The target is tubulin-specific chaperone A from Hymenogastraceae.

Target sequence: MSDSAAAVQKQLKIKSSAIQRLAKETKLYGTETAALEAKKAKFIADGAEEWDIKNATKMVDESKKMVIDTKTRLDKAVEDLQALIASAKEEFNLAEDEALLNAERIVQEASA

Starting minibinder sequence: DEEDEDRYDELIELALDLAEEWLEEALEIDDPEEKREARKEFREGLERVKKLVGYSGFSNSEFMRRMKELEDRL

Folding the sequences together gives this model.
């Protein structure tokens, strides 16, 4: 395997791992948002002070921005890996390479 | 609420684990641009941990110690 092909294999692994982490982060912050929304809803139902409801609303809004930010970074990372997969197949003849096949699986799971 | 505190502790621990994974990958990366991006993700991960700790309303000395340990490795 040429040094150029080995470099592409390494990049496939690095970008695949990054997508897996971003997917976990997106899910984590989605779970956080759900928990904060439940907390806000309980405050409203219990007639909590206006200050408590305002703070809960702020936390929900901030959490939603974090979900959007992380999902945007995930989408960009998936696009970058898809381009690398195409290049690896066409320029480096890596279509049956283990790192490439794993990258395709990860892209498919992240895109579902 | 005690359930909320447990939920945040779990989220904080997961966020710390992910930041550590970014750091460990950054240490293994040779390409300068890719290394900088992984370090950026790590730093942003730690900022998210700090926000989650703030949402919980209580600092956990173990989480704070672990954050400092990770920062020292950078």
């Amino acid at each position: 395997m040429s040094d150029s092909a080995a470099a592409v294999q390494k990049q496939l692994k690095i970008k695949s791992s990054a997508i897996q982490r971003l997917a976990k982060e997106t899910k984590l912050y989605g779970t956080e948002t759900a928990a904060l929304e439940a907390k806000k809803a309980k405050f409203i139902a219990d007639g909590a002070e206006e200050w408590d409801i305002k703070n809960a609303t702020k936390m929900v809004d901030e959490s939603k921005k974090m979900v959007i930010d992380t999902k945007t970074r995930l989408d960009k990372a998936v696009e970058d890996l898809q381009a690398l997969i195409a290049s690896a197949k066409e320029e480096f003849n890596l279509a049956e390479d283990e790192a490439l096949l794993n990258a395709e699986r990860i892209v498919q799971e992240a895109s579902a | 609420d005690e359930e909320d505190e447990d939920r945040y502790d779990e989220l904080i621990e997961l966020a710390l684990d992910l930041a550590e994974e970014w750091l460990e990958e950054a240490l293994e990366i040779d390409d300068p641009e890719e290394k900088r991006e992984a370090r950026k993700e790590f730093r942003e991960g730690l900022e998210r941990v700090k926000k989650l700790v703030g949402y919980s309303g209580f600092s956990n000395s173990e989480f704070m110690r672990r954050m400092k340990e990770l920062e020292d490795r950078l």

All structures here are computed models, so every effect on binding is a prediction and not a measurement.

## Round 1: position 29

The starting design is the first template. It receives p.Ile29Tyr, in a binder loop where the isoleucine rests against target Ile14. Predicted binding is essentially unchanged. Tyrosine keeps the contact, while binder Tyr55 loses touch with target Glu32. The site seems to accept a larger hydrophobic side chain without rewarding it, and the template stays.

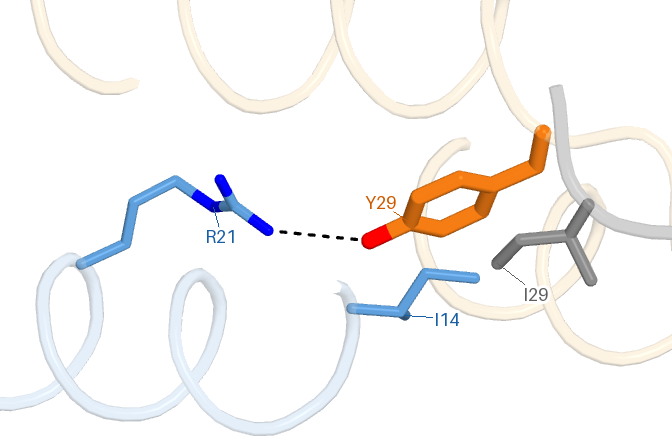
The p.Ile29Tyr site, with the old side chain in gray, the new one in orange, and target Ile14 and Arg21 in blue. Only one of the repeated predictions is pictured each time, with dashes for its possible hydrogen bonds; only those that persist from model to model count as bonds in the text.

## Round 2: position 22

The substitution p.Trp22Ile replaces a tryptophan in the binder's first helix that lies against target Ala18, Arg21 and Leu22 and hydrogen-bonds to target Glu25. The variant is predicted to bind worse and is dropped. It cannot be placed reliably on the target, probably because isoleucine has neither the broad face of the indole ring nor its hydrogen-bond donor.

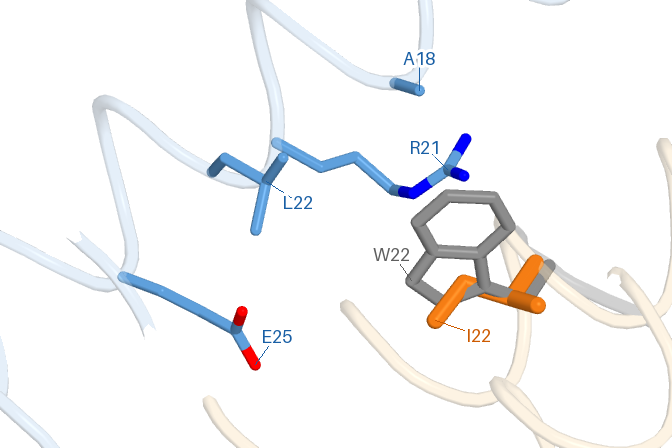
The p.Trp22Ile site with target Ala18, Arg21, Leu22 and Glu25.

## Round 3: position 4

Near the binder's amino terminus, p.Asp4Asn neutralizes a residue with no consistent target partner. Computed binding stays level. Asparagine finds no partner either, which suggests that this charge matters little. Binder Tyr55 loses its hydrogen bond to target Glu62, and the template is retained.

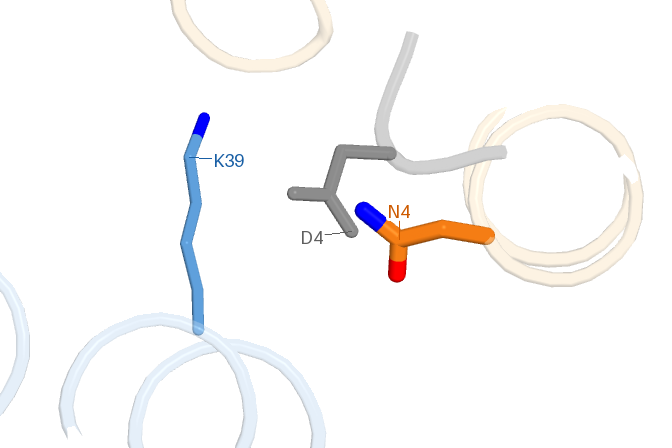
The p.Asp4Asn site with target Lys39.

## Round 4: position 25

In the binder's first helix, p.Glu25Gln alters a glutamate that lies along target Arg21 and forms a salt bridge with it. Predicted binding is improved, and the variant becomes the template.

Glutamine still lies along Arg21, now with a hydrogen bond. Elsewhere, binder Leu18 and Arg48 both reach target Leu28. Arg48 gives up its salt bridge to target Glu25 but also leaves the vicinity of the positively charged target Arg73. The benefit may come from this wider rearrangement more than from the amide itself.

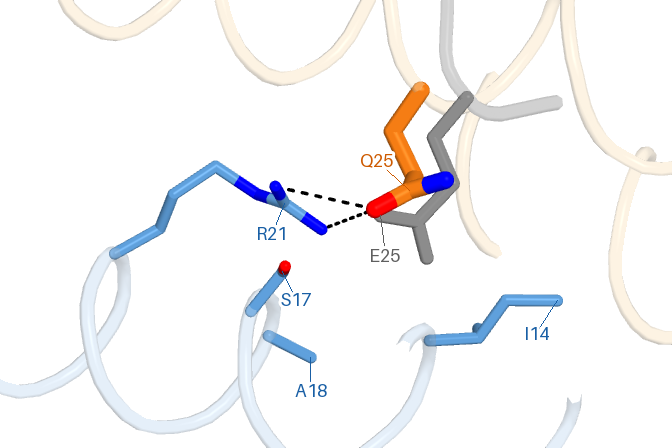
The p.Glu25Gln site with target Ile14, Ser17, Ala18 and Arg21.

## Round 5: positions 8, 18 and 25

The substitutions p.Tyr8Val/p.Leu18Arg/p.Gln25Asp all fall in the binder's first helix. Tyr8 grazes target Ala35, Leu36 and Lys39, Leu18 sits against target Lys24, Glu25 and Leu28, and Gln25 hydrogen-bonds to target Arg21. The result is a large predicted loss, and the set is discarded.

No dependable binding arrangement emerges. Arginine at position 18 would bring positive charge close to target Lys24, while valine and aspartate have less reach than the residues they replace. Any of these could contribute.

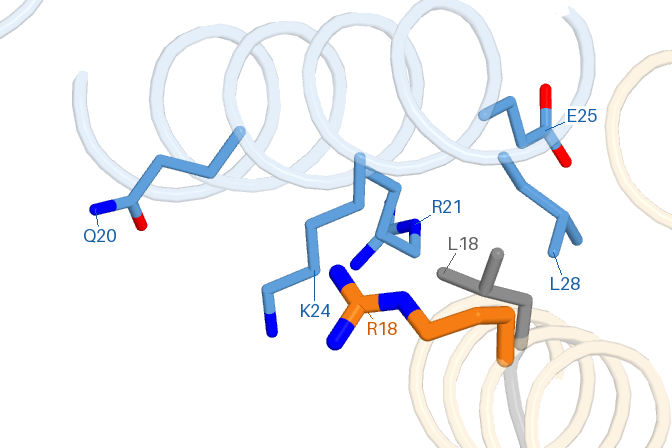
The p.Leu18Arg site, overlaid on the template's pose, with target Arg21, Lys24, Glu25 and Leu28.

## Round 6: positions 7, 15 and 21

The same helix next receives p.Arg7Leu/p.Ala15Val/p.Glu21Gln. Binder Arg7 and Ala15 lightly brush target Ala35 and Leu28, respectively, while binder Glu21 touches target Arg21 and forms a salt bridge with target Lys24. Computed binding goes down sharply, so the template stands.

The variant's position on the target is uncertain. Glutamine cannot form the salt bridge, and the branched valine is less suited to a helix than alanine, but the effects of the three substitutions cannot be separated.

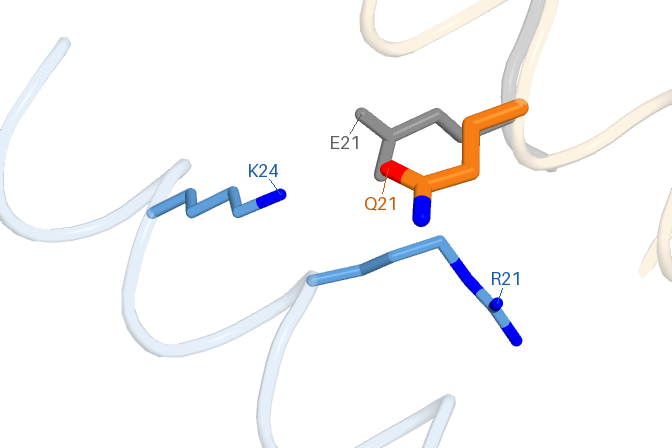
The p.Glu21Gln site, overlaid on the template's pose, with target Arg21 and Lys24.

## Round 7: position 44

In the binder's second helix, p.Glu44Arg reverses the charge of a residue that forms a salt bridge with target Arg73. The substitution is computed to be strongly favorable and enters the template.

Arg44 lies against Arg73 despite their matching charges. Binder Tyr55 regains contact with target Glu32, while binder Glu21 loses its salt bridge to target Lys24. These contacts do not readily explain the gain. One possibility is that a larger side chain covers Arg73 better, and another is that removing the acid eases repulsion from nearby target Asp69.

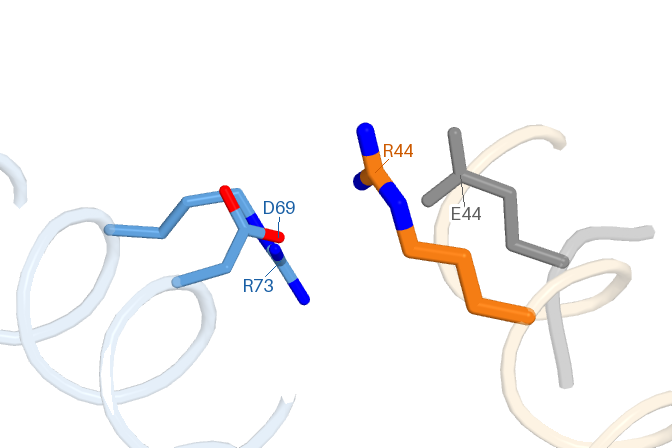
The p.Glu44Arg site with target Asp69 and Arg73.

## Round 8: position 28

At the end of the binder's first helix, p.Glu28Gln changes a residue that only skims target Lys10. The computed effect on binding is neutral, and the template is kept. Glutamine makes the same marginal contact, so the charge appears to contribute little here.

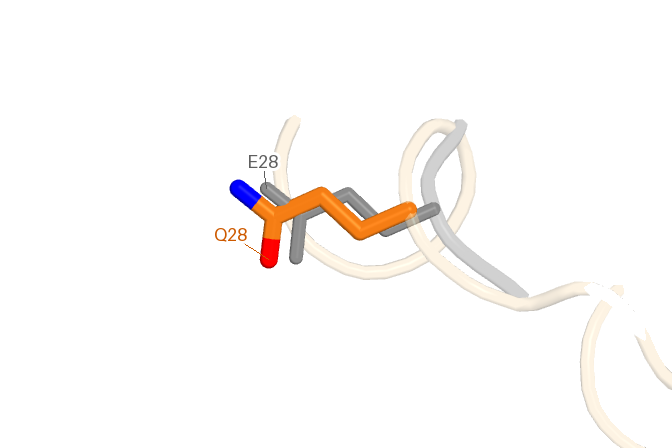
The p.Glu28Gln site, with no target residue near enough to be drawn.

## Round 9: position 34

Early in the binder's second helix, p.Glu34Arg replaces a glutamate that hydrogen-bonds to target Gln11. The variant is predicted to bind much worse and is set aside. It has no well-defined placement on the target. Arginine cannot accept a hydrogen bond as glutamate does, and it may be repelled by target Lys15 nearby.

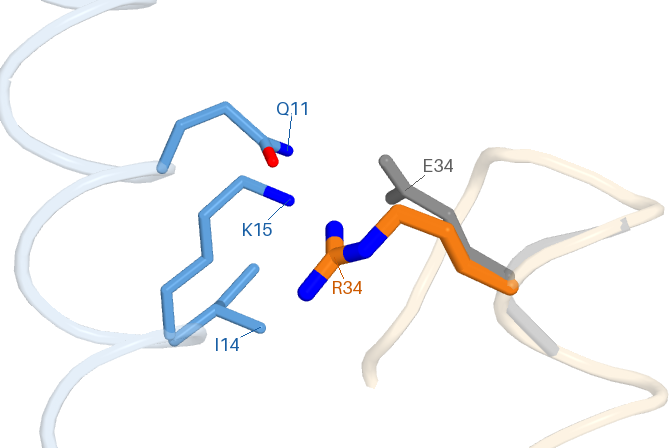
The p.Glu34Arg site, overlaid on the template's pose, with target Gln11, Ile14 and Lys15.

## Round 10: position 21

The substitution p.Glu21Asp shortens a binder side chain that rests on target Arg21. Predicted binding is about the same, leaving the template in place. Aspartate preserves both the contact and the negative charge, so the extra length of glutamate seems unnecessary.

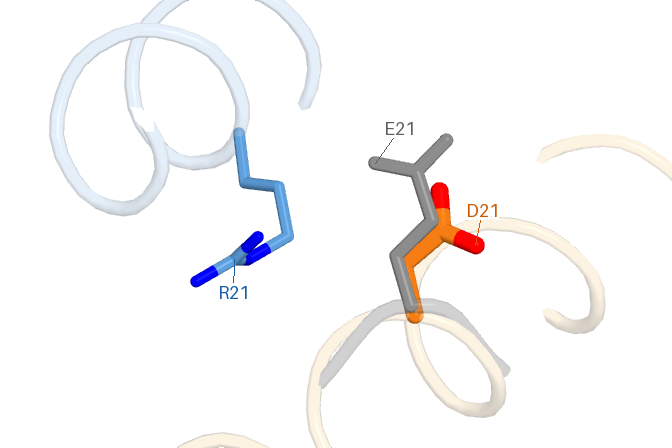
The p.Glu21Asp site with target Arg21.

## Round 11: position 44

With p.Arg44Tyr, an aromatic ring replaces the binder arginine that lies against target Arg73. Computed binding holds steady, and Arg44 stays in the template.

Tyrosine also lies against Arg73, while binder Tyr55 loses a backbone hydrogen bond to target Lys39. A neutral residue evidently serves as well as a positive one. What arginine and tyrosine share, a large side chain without negative charge, is therefore the likelier basis of the gain in round 7.

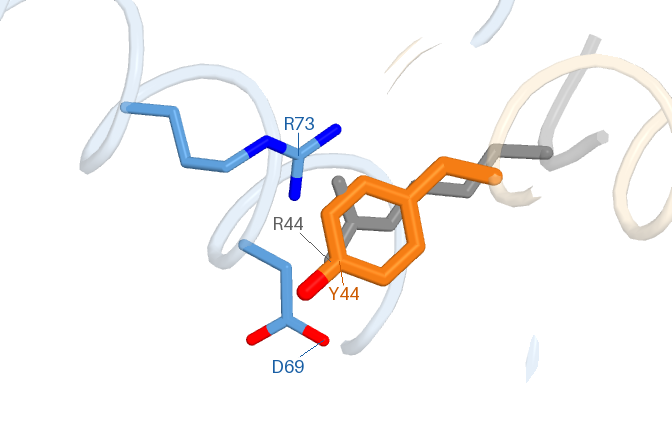
The p.Arg44Tyr site with target Asp69 and Arg73.

## Round 12: positions 25, 52 and 54

The substitutions p.Gln25Glu/p.Leu52Ile/p.Gly54Arg span both binder helices. Gln25 hydrogen-bonds to target Arg21, Leu52 touches target Glu32, and Gly54 has no regular partner. Together they give a predicted gain and form the new template.

The restored binder Glu25 recovers its salt bridge to Arg21 and also touches target Ile14. Ile52 reaches target Leu36 as well as Glu32. Arg54 makes no lasting contact, though it may steady the helix better than glycine. Binder Arg48 adds a salt bridge to target Glu62 and a hydrogen bond to the backbone of target Met59.

No single substitution can take the credit. In particular, the round does not show that glutamate beats glutamine at position 25, since the other two may outweigh a cost of reverting.

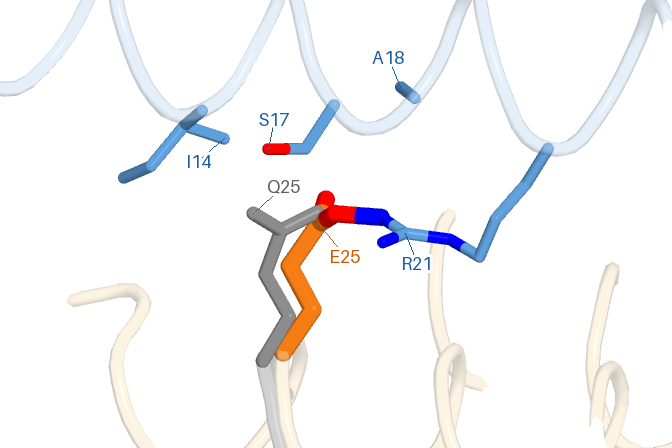
The p.Gln25Glu site with target Ile14, Ser17, Ala18 and Arg21.

## Round 13: positions 8, 25 and 48

The next set is p.Tyr8Asn/p.Glu25Tyr/p.Arg48Met. Binder Tyr8 touches target Ala35, and binder Glu25 meets target Ile14 and pairs with target Arg21. Binder Arg48 lies against target Tyr29 and Met66, forms salt bridges with Glu32 and Glu62, and hydrogen-bonds to the Met59 backbone. Predicted binding is greatly reduced, and the set is rejected.

The binder shifts on the target. Asn8 loses contact, Tyr25 still touches Ile14 and Arg21 but cannot form a salt bridge, and Met48 retains only Tyr29. Losing the polar network of Arg48 is a plausible cause, although it is not tested alone.

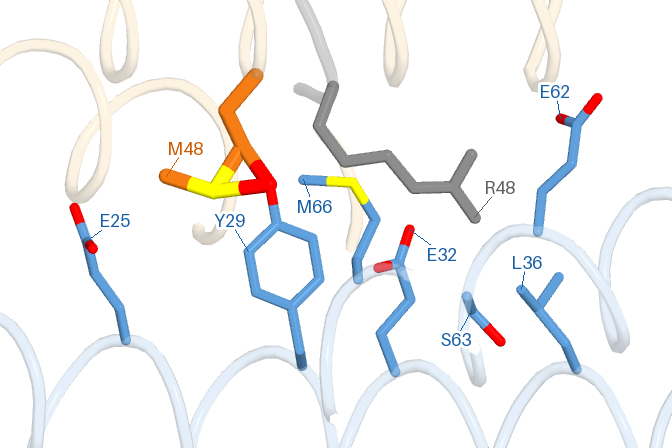
The p.Arg48Met site with target Tyr29, Glu32, Glu62 and Met66 among its neighbors.

## Round 14: positions 29, 45 and 53

In p.Ile29Leu/p.Gly45Pro/p.Val53His, the binder's loop residue Ile29 starts against target Ile14. In its second helix, Gly45 grazes target Tyr29 and Val53 has no persistent partner. There is no clear change in predicted binding, and the template remains.

Leu29 keeps the Ile14 contact, Pro45 touches target Glu25, and His53 stays unengaged. Binder Arg44 gains a salt bridge to target Glu25, while binder Asp30 loses its bridge to target Lys10. These and other shifts may cancel out.

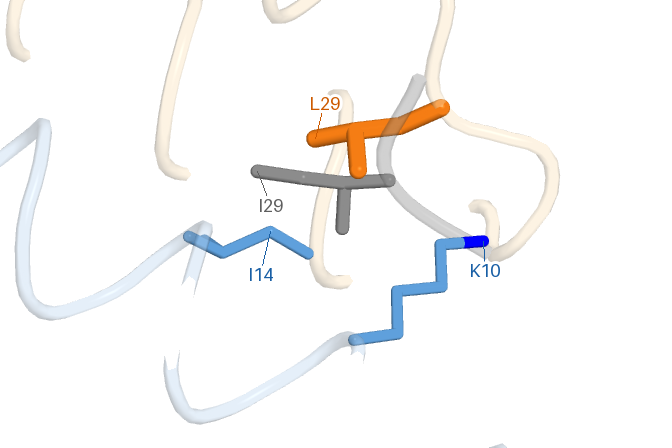
The p.Ile29Leu site with target Lys10 and Ile14.

## Round 15: position 41

The substitution p.Glu41Ser removes a second-helix glutamate that forms a salt bridge with target Arg73 but sits near the similarly charged target Glu25. Predicted binding is comparable, so it is not adopted. Serine touches target Arg21 and hydrogen-bonds to target Glu25. The new bond and the relief of repulsion probably offset the lost salt bridge.

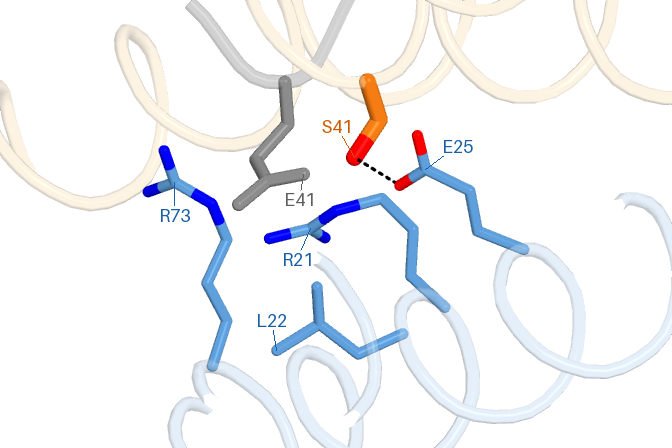
The p.Glu41Ser site with target Arg21, Leu22, Glu25 and Arg73.

## Round 16: position 6

In the binder's first helix, p.Asp6Glu lengthens an acidic residue that makes no sustained contact with the target. The substitution is computed to be unfavorable and is left out. Glutamate makes no such contact either, so the interface offers no explanation.

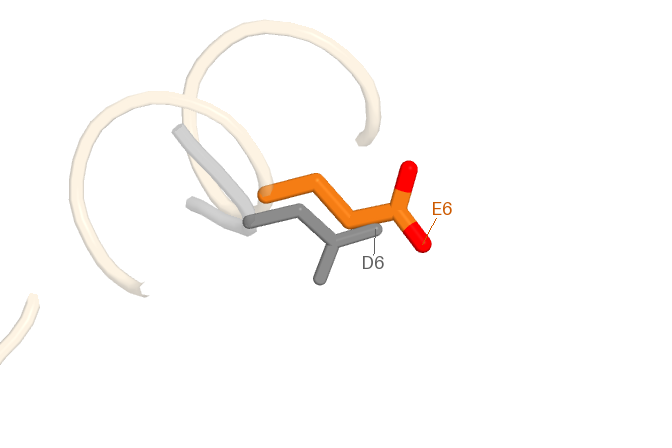
The p.Asp6Glu site, with no target residue close enough to appear.

## Round 17: positions 7, 14 and 55

The substitutions p.Arg7Pro/p.Leu14Phe/p.Tyr55Leu replace binder residues that touch the target: Arg7 at Ala35, Leu14 at Leu28, and Tyr55 at Leu36, Lys39 and Met59. Computed binding goes down steeply, and the template is kept.

No reliable complex is modeled. Proline may disrupt the first helix, phenylalanine may crowd Leu28, and leucine may cover less of the patch under Tyr55, but their shares are unknown.

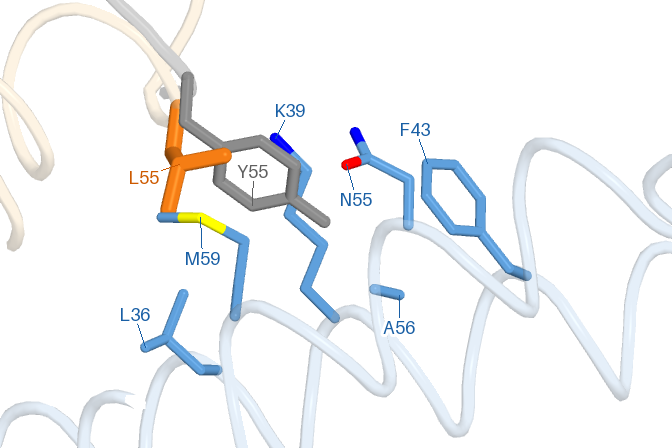
The p.Tyr55Leu site, overlaid on the template's pose, with target Leu36, Lys39, Phe43 and Met59 among its neighbors.

## What the predictions favor

The best design is the template from round 12, which differs from the start by p.Glu44Arg/p.Leu52Ile/p.Gly54Arg. Its interface is modeled with confidence, and it is predicted to bind far better than the starting design.

Final sequence: DEEDEDRYDELIELALDLAEEWLEEALEIDDPEEKREARKEFRRGLERVKKIVRYSGFSNSEFMRRMKELEDRL

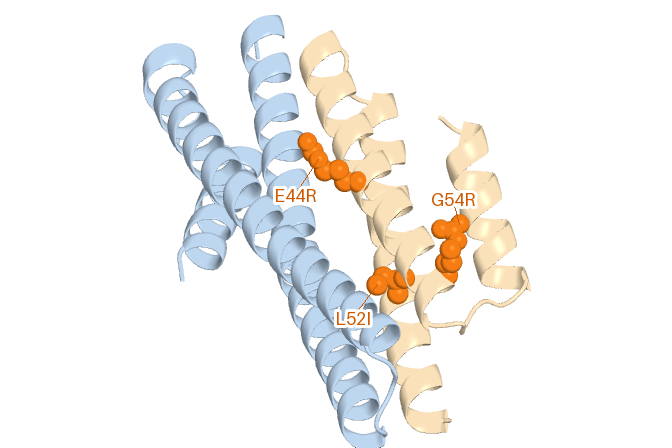
The final complex, with the target in pale blue, the binder in pale orange, and side chains that differ from the start as orange spheres.

The predictions favor a binder that lays two helices along the target's helical surface. In the first, Trp22 supplies a broad ring and a hydrogen-bond donor to the patch formed by target Ala18, Arg21, Leu22 and Glu25. Binder leucines 11, 14 and 18 cover the stretch around target Leu28. Beside target Arg21, binder position 21 accepts either acid, and position 25 accepts glutamate or glutamine. The loop meets target Ile14 with a hydrophobic residue at position 29, whose exact shape seems unimportant.

In the second helix, the clearest preference is for arginine or tyrosine over glutamate at position 44, facing target Arg73. Glu34 provides a hydrogen bond to target Gln11. Arg48 pairs with target Glu32 and Glu62, while Ile52 and Tyr55 cover target Leu36, though the support for these three comes from modeled contacts and combined substitutions.

The predictions argue against replacing Trp22 with a smaller aliphatic residue, placing positive charge at position 34, or returning an acid to position 44. They also advise caution in changing several contact residues at once, and in assuming that a position away from the interface, such as Asp6, is free to vary.